A nanobody against an FMN reductase-like protein from Methanomicrobiales

A tyrosine in a loop leading into a short strand was the landmark of this site, on an NADPH-dependent FMN reductase-like domain-containing protein from Methanomicrobiales. The site also took in nearby helices and the chain's C-terminal tail. Every structure described here, and every gain, loss or tie in binding, was a computational estimate rather than a measurement.

Target sequence: MTRILAINGSPRKRGNTETVLDAFLRGAESAGAEISKITLVDIDHKNCRGCNACHKKGVCILTDDLTPIFEEVMSSDILVLASPIYSMTVTAEMKSFIDRGQFLWAQKFVTKTLSFSPEHLANHIGVYLGTSGQDILHIFDGAFPVVCAFFNDAGFSYTENVLFPGMDQHGGVKGWPESVAKAESEGRRIAGLLNSS

Starting nanobody (VHH): QVQLVESGGGLVQAGGSLRLSCAASGFTSGIRTMAWYRQAPGKEREWVAAIIVIGGKTRYADSVKGRFTISRDNAKNTVYLQMNSLKPEDTAVYYCNVKKLQPNRPAEDYWGQGTQVTVSA

This is the structural model for those sequences.
């Protein structure tokens, strides 16, 4: 059974981003995937302190709500990072989550206790689900390397963007029902890529 | 120069078969997924089938399962779609898609120009 974990970095409850994310997850569930969603503003978490304590044993010294969430990340087949564009990249909430992945980087490159085979990467998909208020050329470009760094550290192939630029000109997601339909269709397709049937 | 060239489309009666080909040239490395999509007039482009290059796993949309088979010739970077038991609702322009991995960026999508498939009643 394909397991999908979605990390919702939007601070707006039931806003544009969460609405299209929920549609994506409905589509994926309709394809037989098991769904989990974490909304970052609902959890208690601390920022990475840059202390490098994880370089010793590959474990972050901070213990908060993110500890079990990273365990869920590592047991998931599909990881969805969902964030609107705030100031040309992902939200502060999403960036704080991504920074806390430093211990995975340390496991790969310092303690050398983590590696991902080509077969693992073939079976683990990273999805960036993005929204923006303005429809500006290249509006998502600042987010791509940020989410890619996390997908690399956690062993997901970053192969999927599900992007909705220009929410403002549509009057938000309520004025853009095609965005909800697209999100649902993409959720069904992407979950289908890993399903055995 | 990256290029995707579809061929094998045409007119066929319901119940018939066609085999589509997509020759992918100019790719040096990094092909992750090869896929077929289709678009009927007035409808959104929809995914039909995919093959993941490493491991060779194939996947299909529910509407074509059991009738269509995707396959790949590794030596030539060519992907095929064998379409059997064709129905009028399979009428569409069929597009080849390649996803190529890139460092520090999302996989890049490449698309062919499409090949017409028309299934008459």
């Amino acid at each position: 059974m394909t397991r999908i974990l979605a990390i919702n970095g939007s601070p707006r409850k039931r806003g544009n981003t969460e609405t299209v994310l929920d549609a994506f997850l409905r589509g994926a569930e309709s394809a037989g995937a098991e769904i989990s969603k974490i909304t970052l503003v609902d959890i208690d978490h601390k920022n990475c302190r840059g202390c490098n304590a994880c370089h010793k044993k590959g474990v972050c010294i901070l213990t908060d709500d993110l500890t079990p969430i990273f365990e869920e990340v590592m047991s998931s087949d599909i990881l969805v990072l969902a964030s609107p564009i705030y100031s040309m990249t992902v939200t502060a909430e999403m960036k704080s989550f991504i920074d806390r992945g430093q211990f995975l980087w340390a496991q790969k490159f310092v303690t050398k206790t983590l590696s991902f085979s080509p077969e693992h990467l073939a079976n683990h998909i990273g999805v960036y689900l993005g929204t923006s208020g303005q429809d500006i050329l290249h509006i998502f470009d600042g987010a791509f390397p940020v989410v890619c760094a996390f997908f690399n550290d956690a062993g997901f192939s970053y192969t999927e963007n599900v992007l909705f630029p220009g929410m403002d000109q549509h009057g938000g997601v309520k004025g853009w029902p095609e965005s909800v339909a697209k999100a649902e269709s993409e959720g069904r397709r992407i979950a289908g890529l890993l399903n055995s049937s | 120069q990256v290029q995707l060239v579809e061929s094998g489309g045409g007119l066929v009666q319901a119940g018939g078969s066609l085999r589509l080909s997509c020759a992918a040239s100019g790719f040096t490395s990094g092909i992750r997924t090869m896929a077929w999509y289709r678009q009927a007039p007035g409808k959104e482009r929809e995914w039909v089938a995919a093959i993941i290059v490493i491991g060779g796993k194939t996947r299909y949309a529910d509407s074509v399962k059991g009738r269509f088979t995707i396959s790949r010739d590794n030596a030539k970077n060519t992907v095929y779609l064998q379409m059997n038991s064709l129905k009028p609702e399979d009428t569409a322009v069929y597009y080849c898609n390649v996803k190529k991995l890139q460092p520090n960026r999302p996989a890049e999508d490449y698309w062919g120009q499409g090949t017409q498939v028309t299934v008459s009643a």

Numbering is sequential along each chain, with no antibody scheme, and every residue cited from 118 upward belongs to the target. At the start, the binder's CDR3 lay along the target's Tyr158, Thr159 and Glu160. CDR1 and CDR2 met the helix bearing Ala122, while CDR2 and framework Trp47 touched the last helix around Leu193. Each candidate was made from, and compared with, the best design so far, called the reference.

1. With K99N, the binder appeared in the prediction to bind the target less tightly. Lys99 in CDR3 had formed a salt bridge with Glu160 and a hydrogen bond to the Thr159 backbone. Asparagine, shorter and uncharged, could not supply that salt bridge, and the candidate could not be placed reliably on the target. Lys99 stayed.

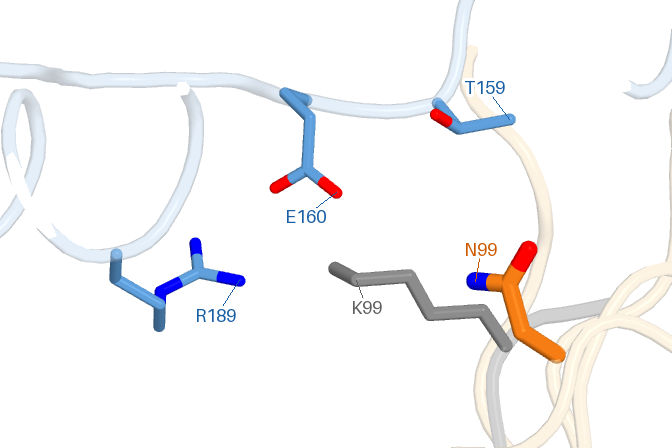
K99N beside the target's Thr159, Glu160 and Arg189, with the old side chain gray, the new one orange and target residues blue. Only one of the repeated predictions is pictured each time, with dashes for its possible hydrogen bonds; some don't hold up in repeat predictions, and the text doesn't count them.

2. When the binder took on R59S, its predicted engagement with the target was greatly enhanced. Arg59 in CDR2 had lain against Gly192, Leu193 and Asn195, hydrogen-bonding to the backbone from Leu193 to Asn195. Serine kept only the Leu193 contact, but its neighbors rearranged: Lys57 left Asn123 to rest on Leu194 and bond to its backbone, and Thr58 hydrogen-bonded to Ser197. A smaller side chain probably let CDR2 settle against the target's tail. This candidate became the reference.

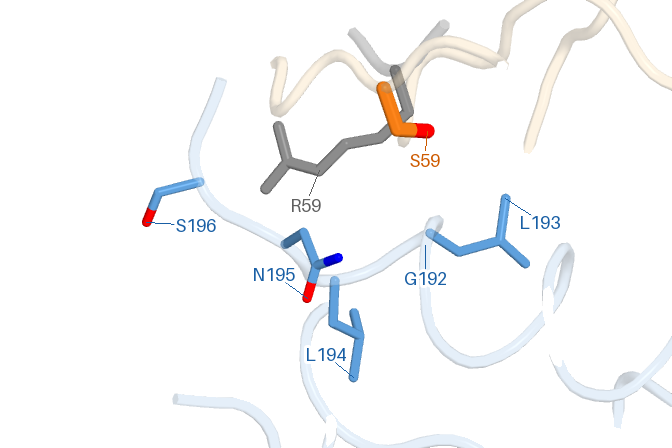
R59S with target residues Gly192 to Ser196.

3. The K99A variant was set against the reference, and its computed binding was far inferior. Alanine made no lasting contact in place of lysine's bonds to Thr159 and Glu160. Lys57 regained its hydrogen bond to Asn123, which evidently did not compensate. The mutation was dropped.

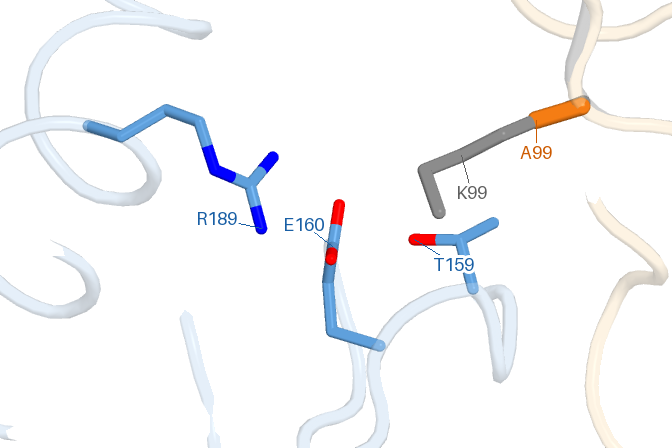
K99A near the target's Thr159, Glu160 and Arg189.

4. In predicted binding, the variant combining S59Y, N104I and P106L was severely impaired. Ser59 had touched Leu193, while in CDR3 Asn104 had grazed Pro145 and Cys148, and Pro106 had nestled against Phe144, Tyr158 and Asn161. No dependable arrangement of the complex emerged, so the loss could not be traced to any one mutation. None was kept.

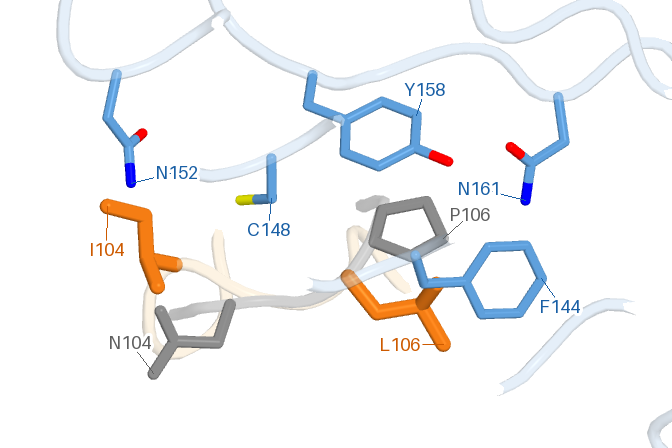
N104I and P106L laid onto the earlier design's pose, among the target's Phe144, Cys148, Asn152, Tyr158 and Asn161.

5. The binder was changed by S59W, and what followed for modelled binding was a large impairment. Serine's modest contact with Leu193 gave way to an uncertain binding position. Although tryptophan often pairs well with leucine, its bulk probably did not fit this close to the end of the helix. Ser59 stayed.

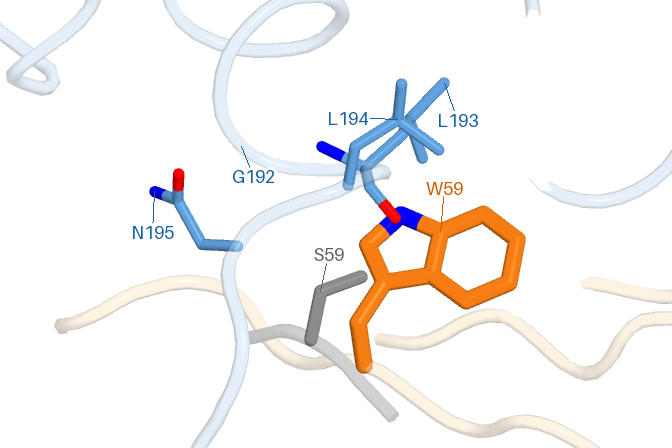
S59W beside target residues Gly192 to Asn195.

6. With P106N, the binder was predicted to bind much less tightly. Proline had offered a nonpolar ring to Phe144, Tyr158 and Asn161, whereas the asparagine candidate found no convincing fit. A polar amide may have been costly to bury beside the aromatic rings, and the loop may also have lost some rigidity. The reference stood.

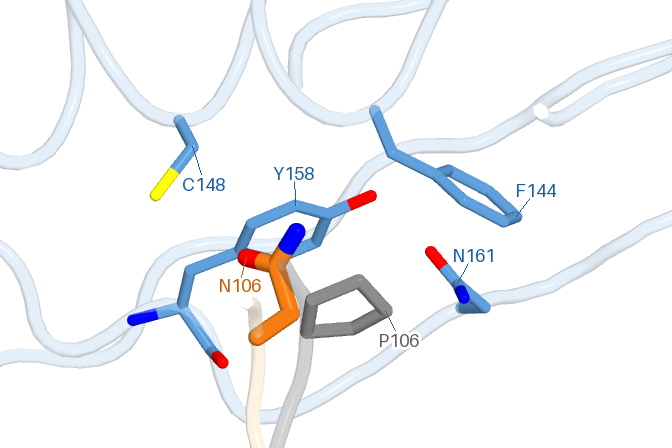
P106N laid onto the earlier design's pose, near the target's Phe144, Cys148, Tyr158 and Asn161.

7. Once the binder took on K99M, its expected engagement was badly impaired. Methionine, close to lysine in length, rested on Thr159 but made neither the backbone hydrogen bond nor the salt bridge to Glu160. Together with the asparagine and alanine results, this suggested that the charged tip mattered and that reach alone was insufficient. Lys99 was retained.

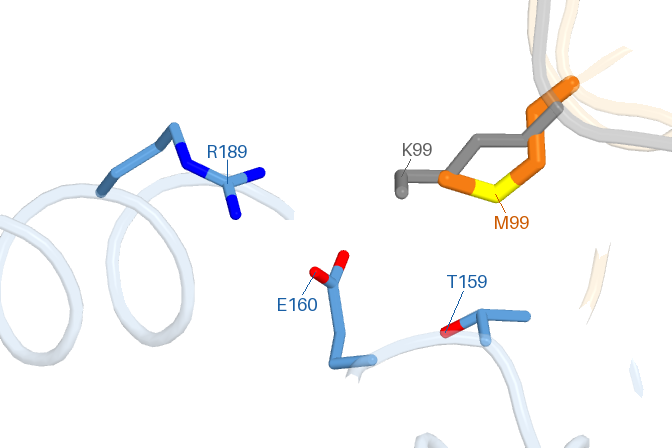
K99M with the target's Thr159, Glu160 and Arg189.

8. Set against the reference, the A50T variant was about indistinguishable in computed binding. Ala50 in CDR2 had only brushed Leu193, and threonine made fuller contact with it. There was apparently room for the extra atoms but little to gain from them, and Ala50 was kept.

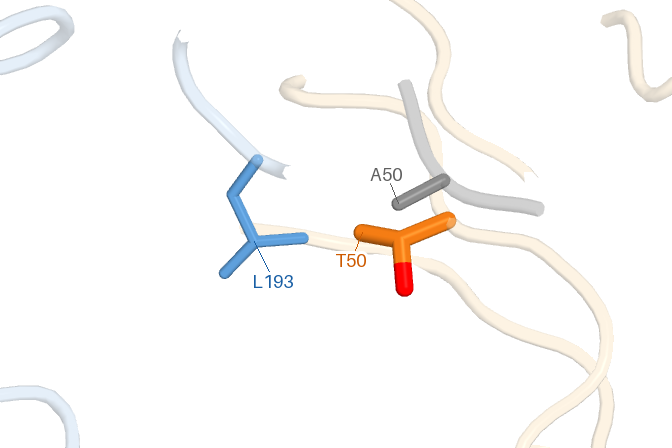
A50T next to the target's Leu193.

9. Binding-wise, the N104W variant was predicted to be improved. Where asparagine had skimmed Pro145 and Cys148, tryptophan lay against Cys148 and Ala149. These small, nonpolar side chains offered a helix face that a broad indole ring could cover, which plausibly explained the gain. This candidate became the reference.

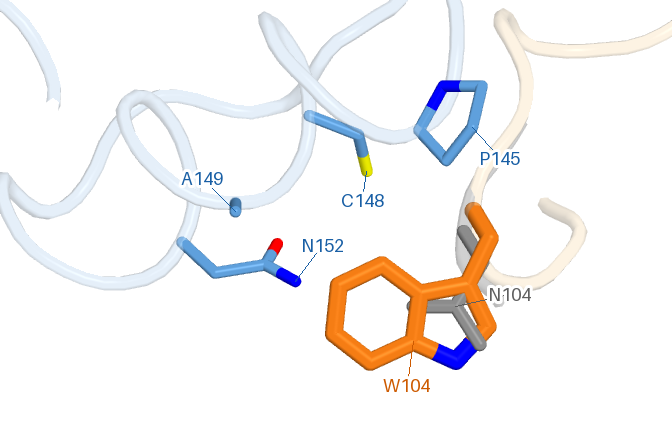
N104W against the target's Pro145, Cys148, Ala149 and Asn152.

10. The binder was changed by A107L, and the predicted result was a steep loss of binding. Ala107 in CDR3 had shared a backbone-to-backbone hydrogen bond with Tyr158 and touched Thr159. With leucine, the binder's placement became unreliable. Backbone pairing requires a close approach, which the larger side chain probably obstructed. Ala107 stayed.

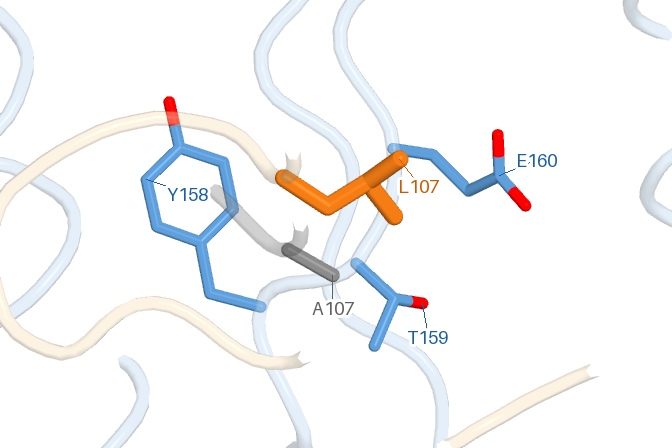
A107L alongside the target's Tyr158, Thr159 and Glu160.

11. With I54K, S59T and P106L together, the binder appeared in the model to bind far less tightly. Ile54 in CDR2 had covered Pro118 and Ala122, Ser59 had met Leu193, and Pro106 had sat by Phe144, Tyr158 and Asn161. No trustworthy complex was obtained. A charge on the nonpolar patch or crowding at either other position could have been responsible, and all were discarded.

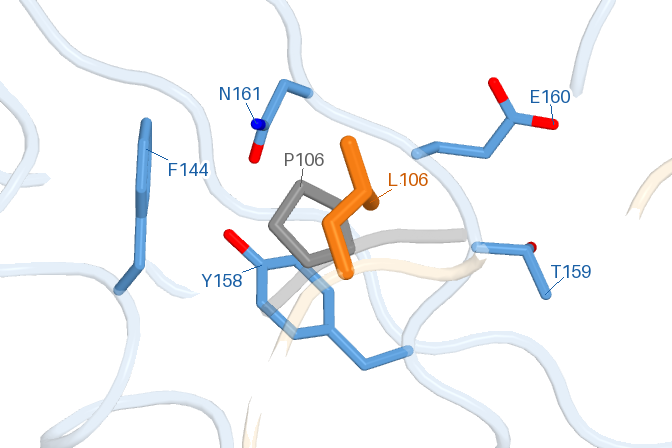
P106L among the target's Phe144 and Tyr158 to Asn161.

12. When the binder took on R32I, K57R and P106A, its computed engagement was enhanced. In CDR1, Ile32 kept the Thr159 contact but gave up arginine's contact with Ala122 and its hydrogen bonds to the Leu121 and Ala122 backbone. Arg57 stayed on Leu194, as lysine had, and hydrogen-bonded to both that residue's backbone and Asn123. Ala106 retained only Tyr158 from proline's partners. Arginine's ability to bridge separate parts of the target may have helped, but no mutation was tested alone. All were carried into the new reference.

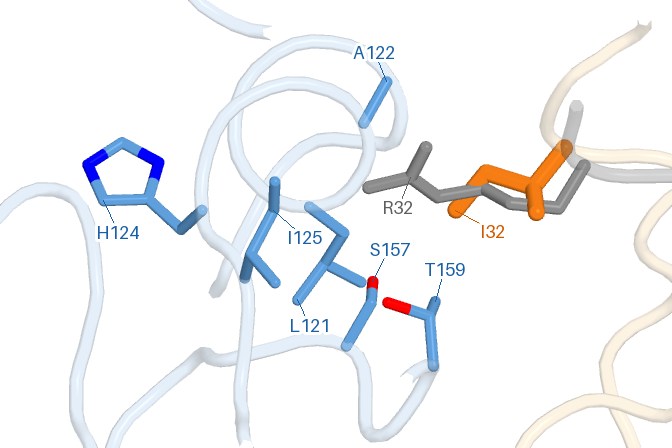
R32I near the target's Leu121, Ala122, His124, Ile125, Ser157 and Thr159.

13. The variant carrying I32F, R57K and W104G was set against the reference, and its predicted binding was essentially the same. Phe32 reached beyond Thr159 to Ala122, Ile125 and Ser157. Lys57 held Leu194 but lost Asn123, and Gly104 only grazed the helix where tryptophan had covered Pro145, Cys148 and Ala149. Elsewhere, Lys99 drew against Glu160 and Ile54 left Glu119. Gains and losses may have cancelled, and the reference was unchanged.

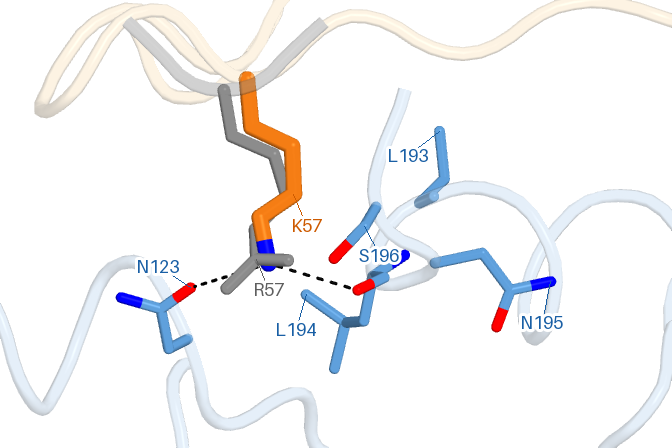
R57K with the target's Asn123 and Leu193 to Ser196.

14. In modelled binding, the variant with R57K, K99R and W104F was heavily impaired. Lys57 kept Asn123 but lost Leu194, and Phe104 made only glancing contact with the helix. Arg99 preserved the bonds to Thr159 and Glu160 but came close to the target's Arg189. Repulsion between these positive charges was a plausible cause, though it was not separated from the other changes. None was adopted.

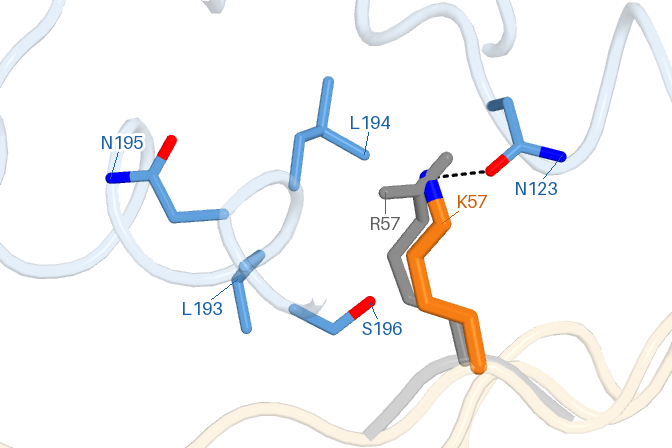
R57K beside the target's Asn123 and Leu193 to Ser196.

15. The binder was changed by S59R, and what followed in the prediction was a large impairment. The restored arginine touched Leu193, as serine had, and added a hydrogen bond to the Asn195 backbone. However, Arg57 lost its hold on Leu194, and Ile54 slipped off Glu119. As in the second candidate, a long side chain at 59 seemed to keep its neighbor from the target. Ser59 stayed.

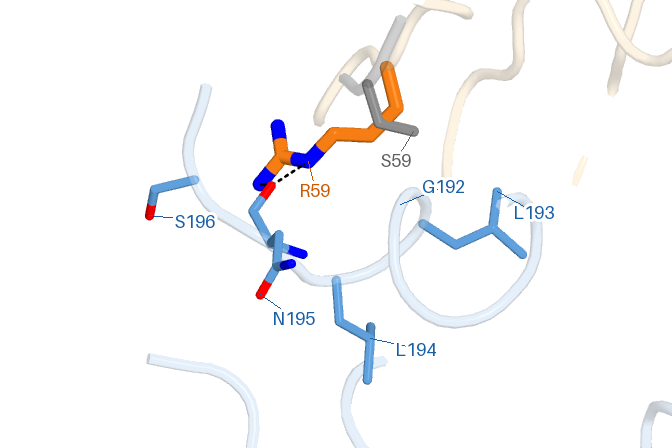
S59R along target residues Gly192 to Ser196.

16. With I32L, S59N and K99M, the binder was expected to bind much less tightly. Ile32 had touched Thr159, Ser59 had touched Leu193, and Lys99 had bonded to Thr159 and Glu160. The candidate's position on the target was left unresolved. K99M had been very costly on its own and may have sufficed here, so little could be learned about the other mutations. The reference stood.

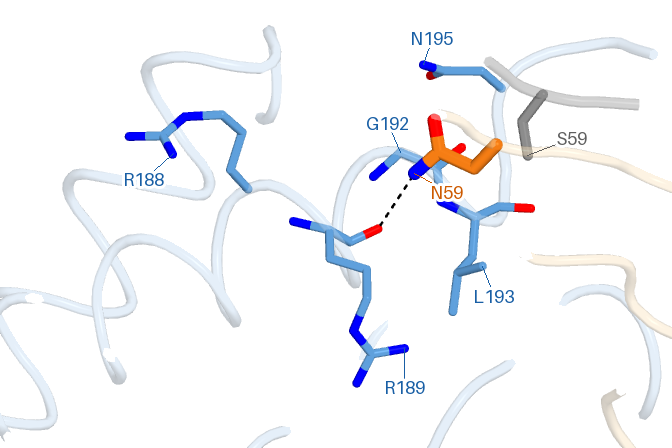
S59N near the target's Arg188, Arg189, Gly192, Leu193 and Asn195.

17. When the binder took on R57Q, its predicted engagement was sharply impaired. Arg57 had linked Asn123 with Leu194, while glutamine yielded no credible binding geometry. Since both lysine and arginine had served here, length, positive charge or both probably mattered, although no salt bridge was seen to explain a need for charge. Arg57 was kept.

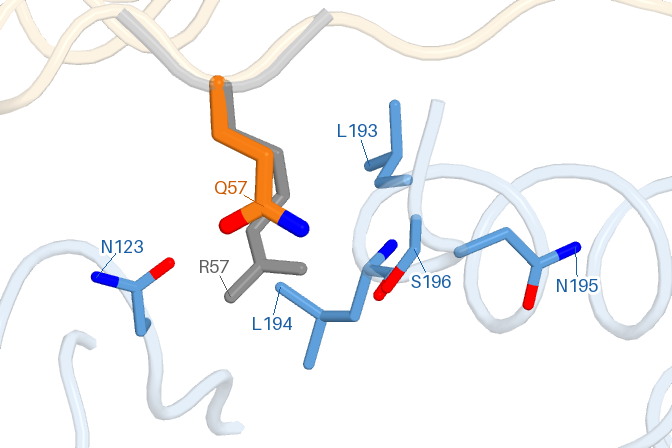
R57Q laid onto the earlier design's pose, with the target's Asn123 and Leu193 to Ser196.

The best design overall was the twelfth candidate, which differed from the start by R32I, K57R, R59S, N104W and P106A. Its predicted binding was far better than that of the starting nanobody, and its interface was modelled with confidence.

Final sequence: QVQLVESGGGLVQAGGSLRLSCAASGFTSGIITMAWYRQAPGKEREWVAAIIVIGGRTSYADSVKGRFTISRDNAKNTVYLQMNSLKPEDTAVYYCNVKKLQPWRAAEDYWGQGTQVTVSA

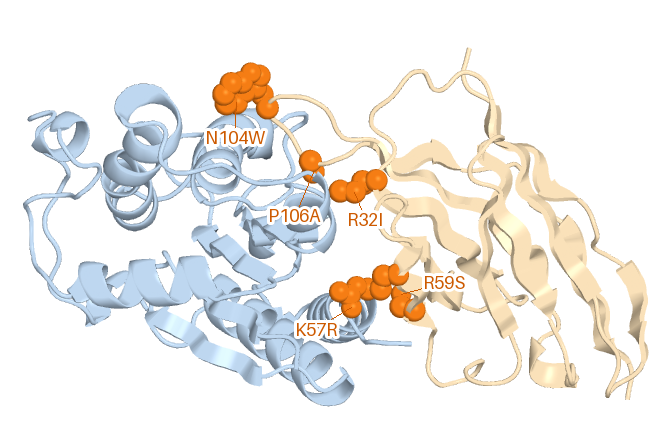
The whole final complex, with the target pale blue, the binder pale orange and the side chains that differ from the start as orange spheres.

In CDR3, the predictions favored lysine at 99, facing the target's Glu160 and Thr159 backbone, and a small alanine at 107 for backbone pairing with Tyr158. Position 106 suited a compact nonpolar residue, proline or alanine. Tryptophan at 104 helped on the helix around Cys148, though a combination lacking it held level. In CDR2, they favored serine at 59 beside Leu193 and a long, basic residue at 57 reaching Leu194 and, with arginine, Asn123 as well.

The rest of the final interface was not tested one residue at a time. Binder Ile32 rested on Thr159, Ile52 and Ile54 on the Ala122 helix, and framework Tyr37 and Trp47 against Arg189, while Arg105 paired with Asp141 and lay on Phe144.

The predictions disfavored uncharged residues at 99, bulk at 59 or 107, asparagine at 106 and glutamine at 57. Less certainly, they also argued against arginine at 99, close to the target's Arg189.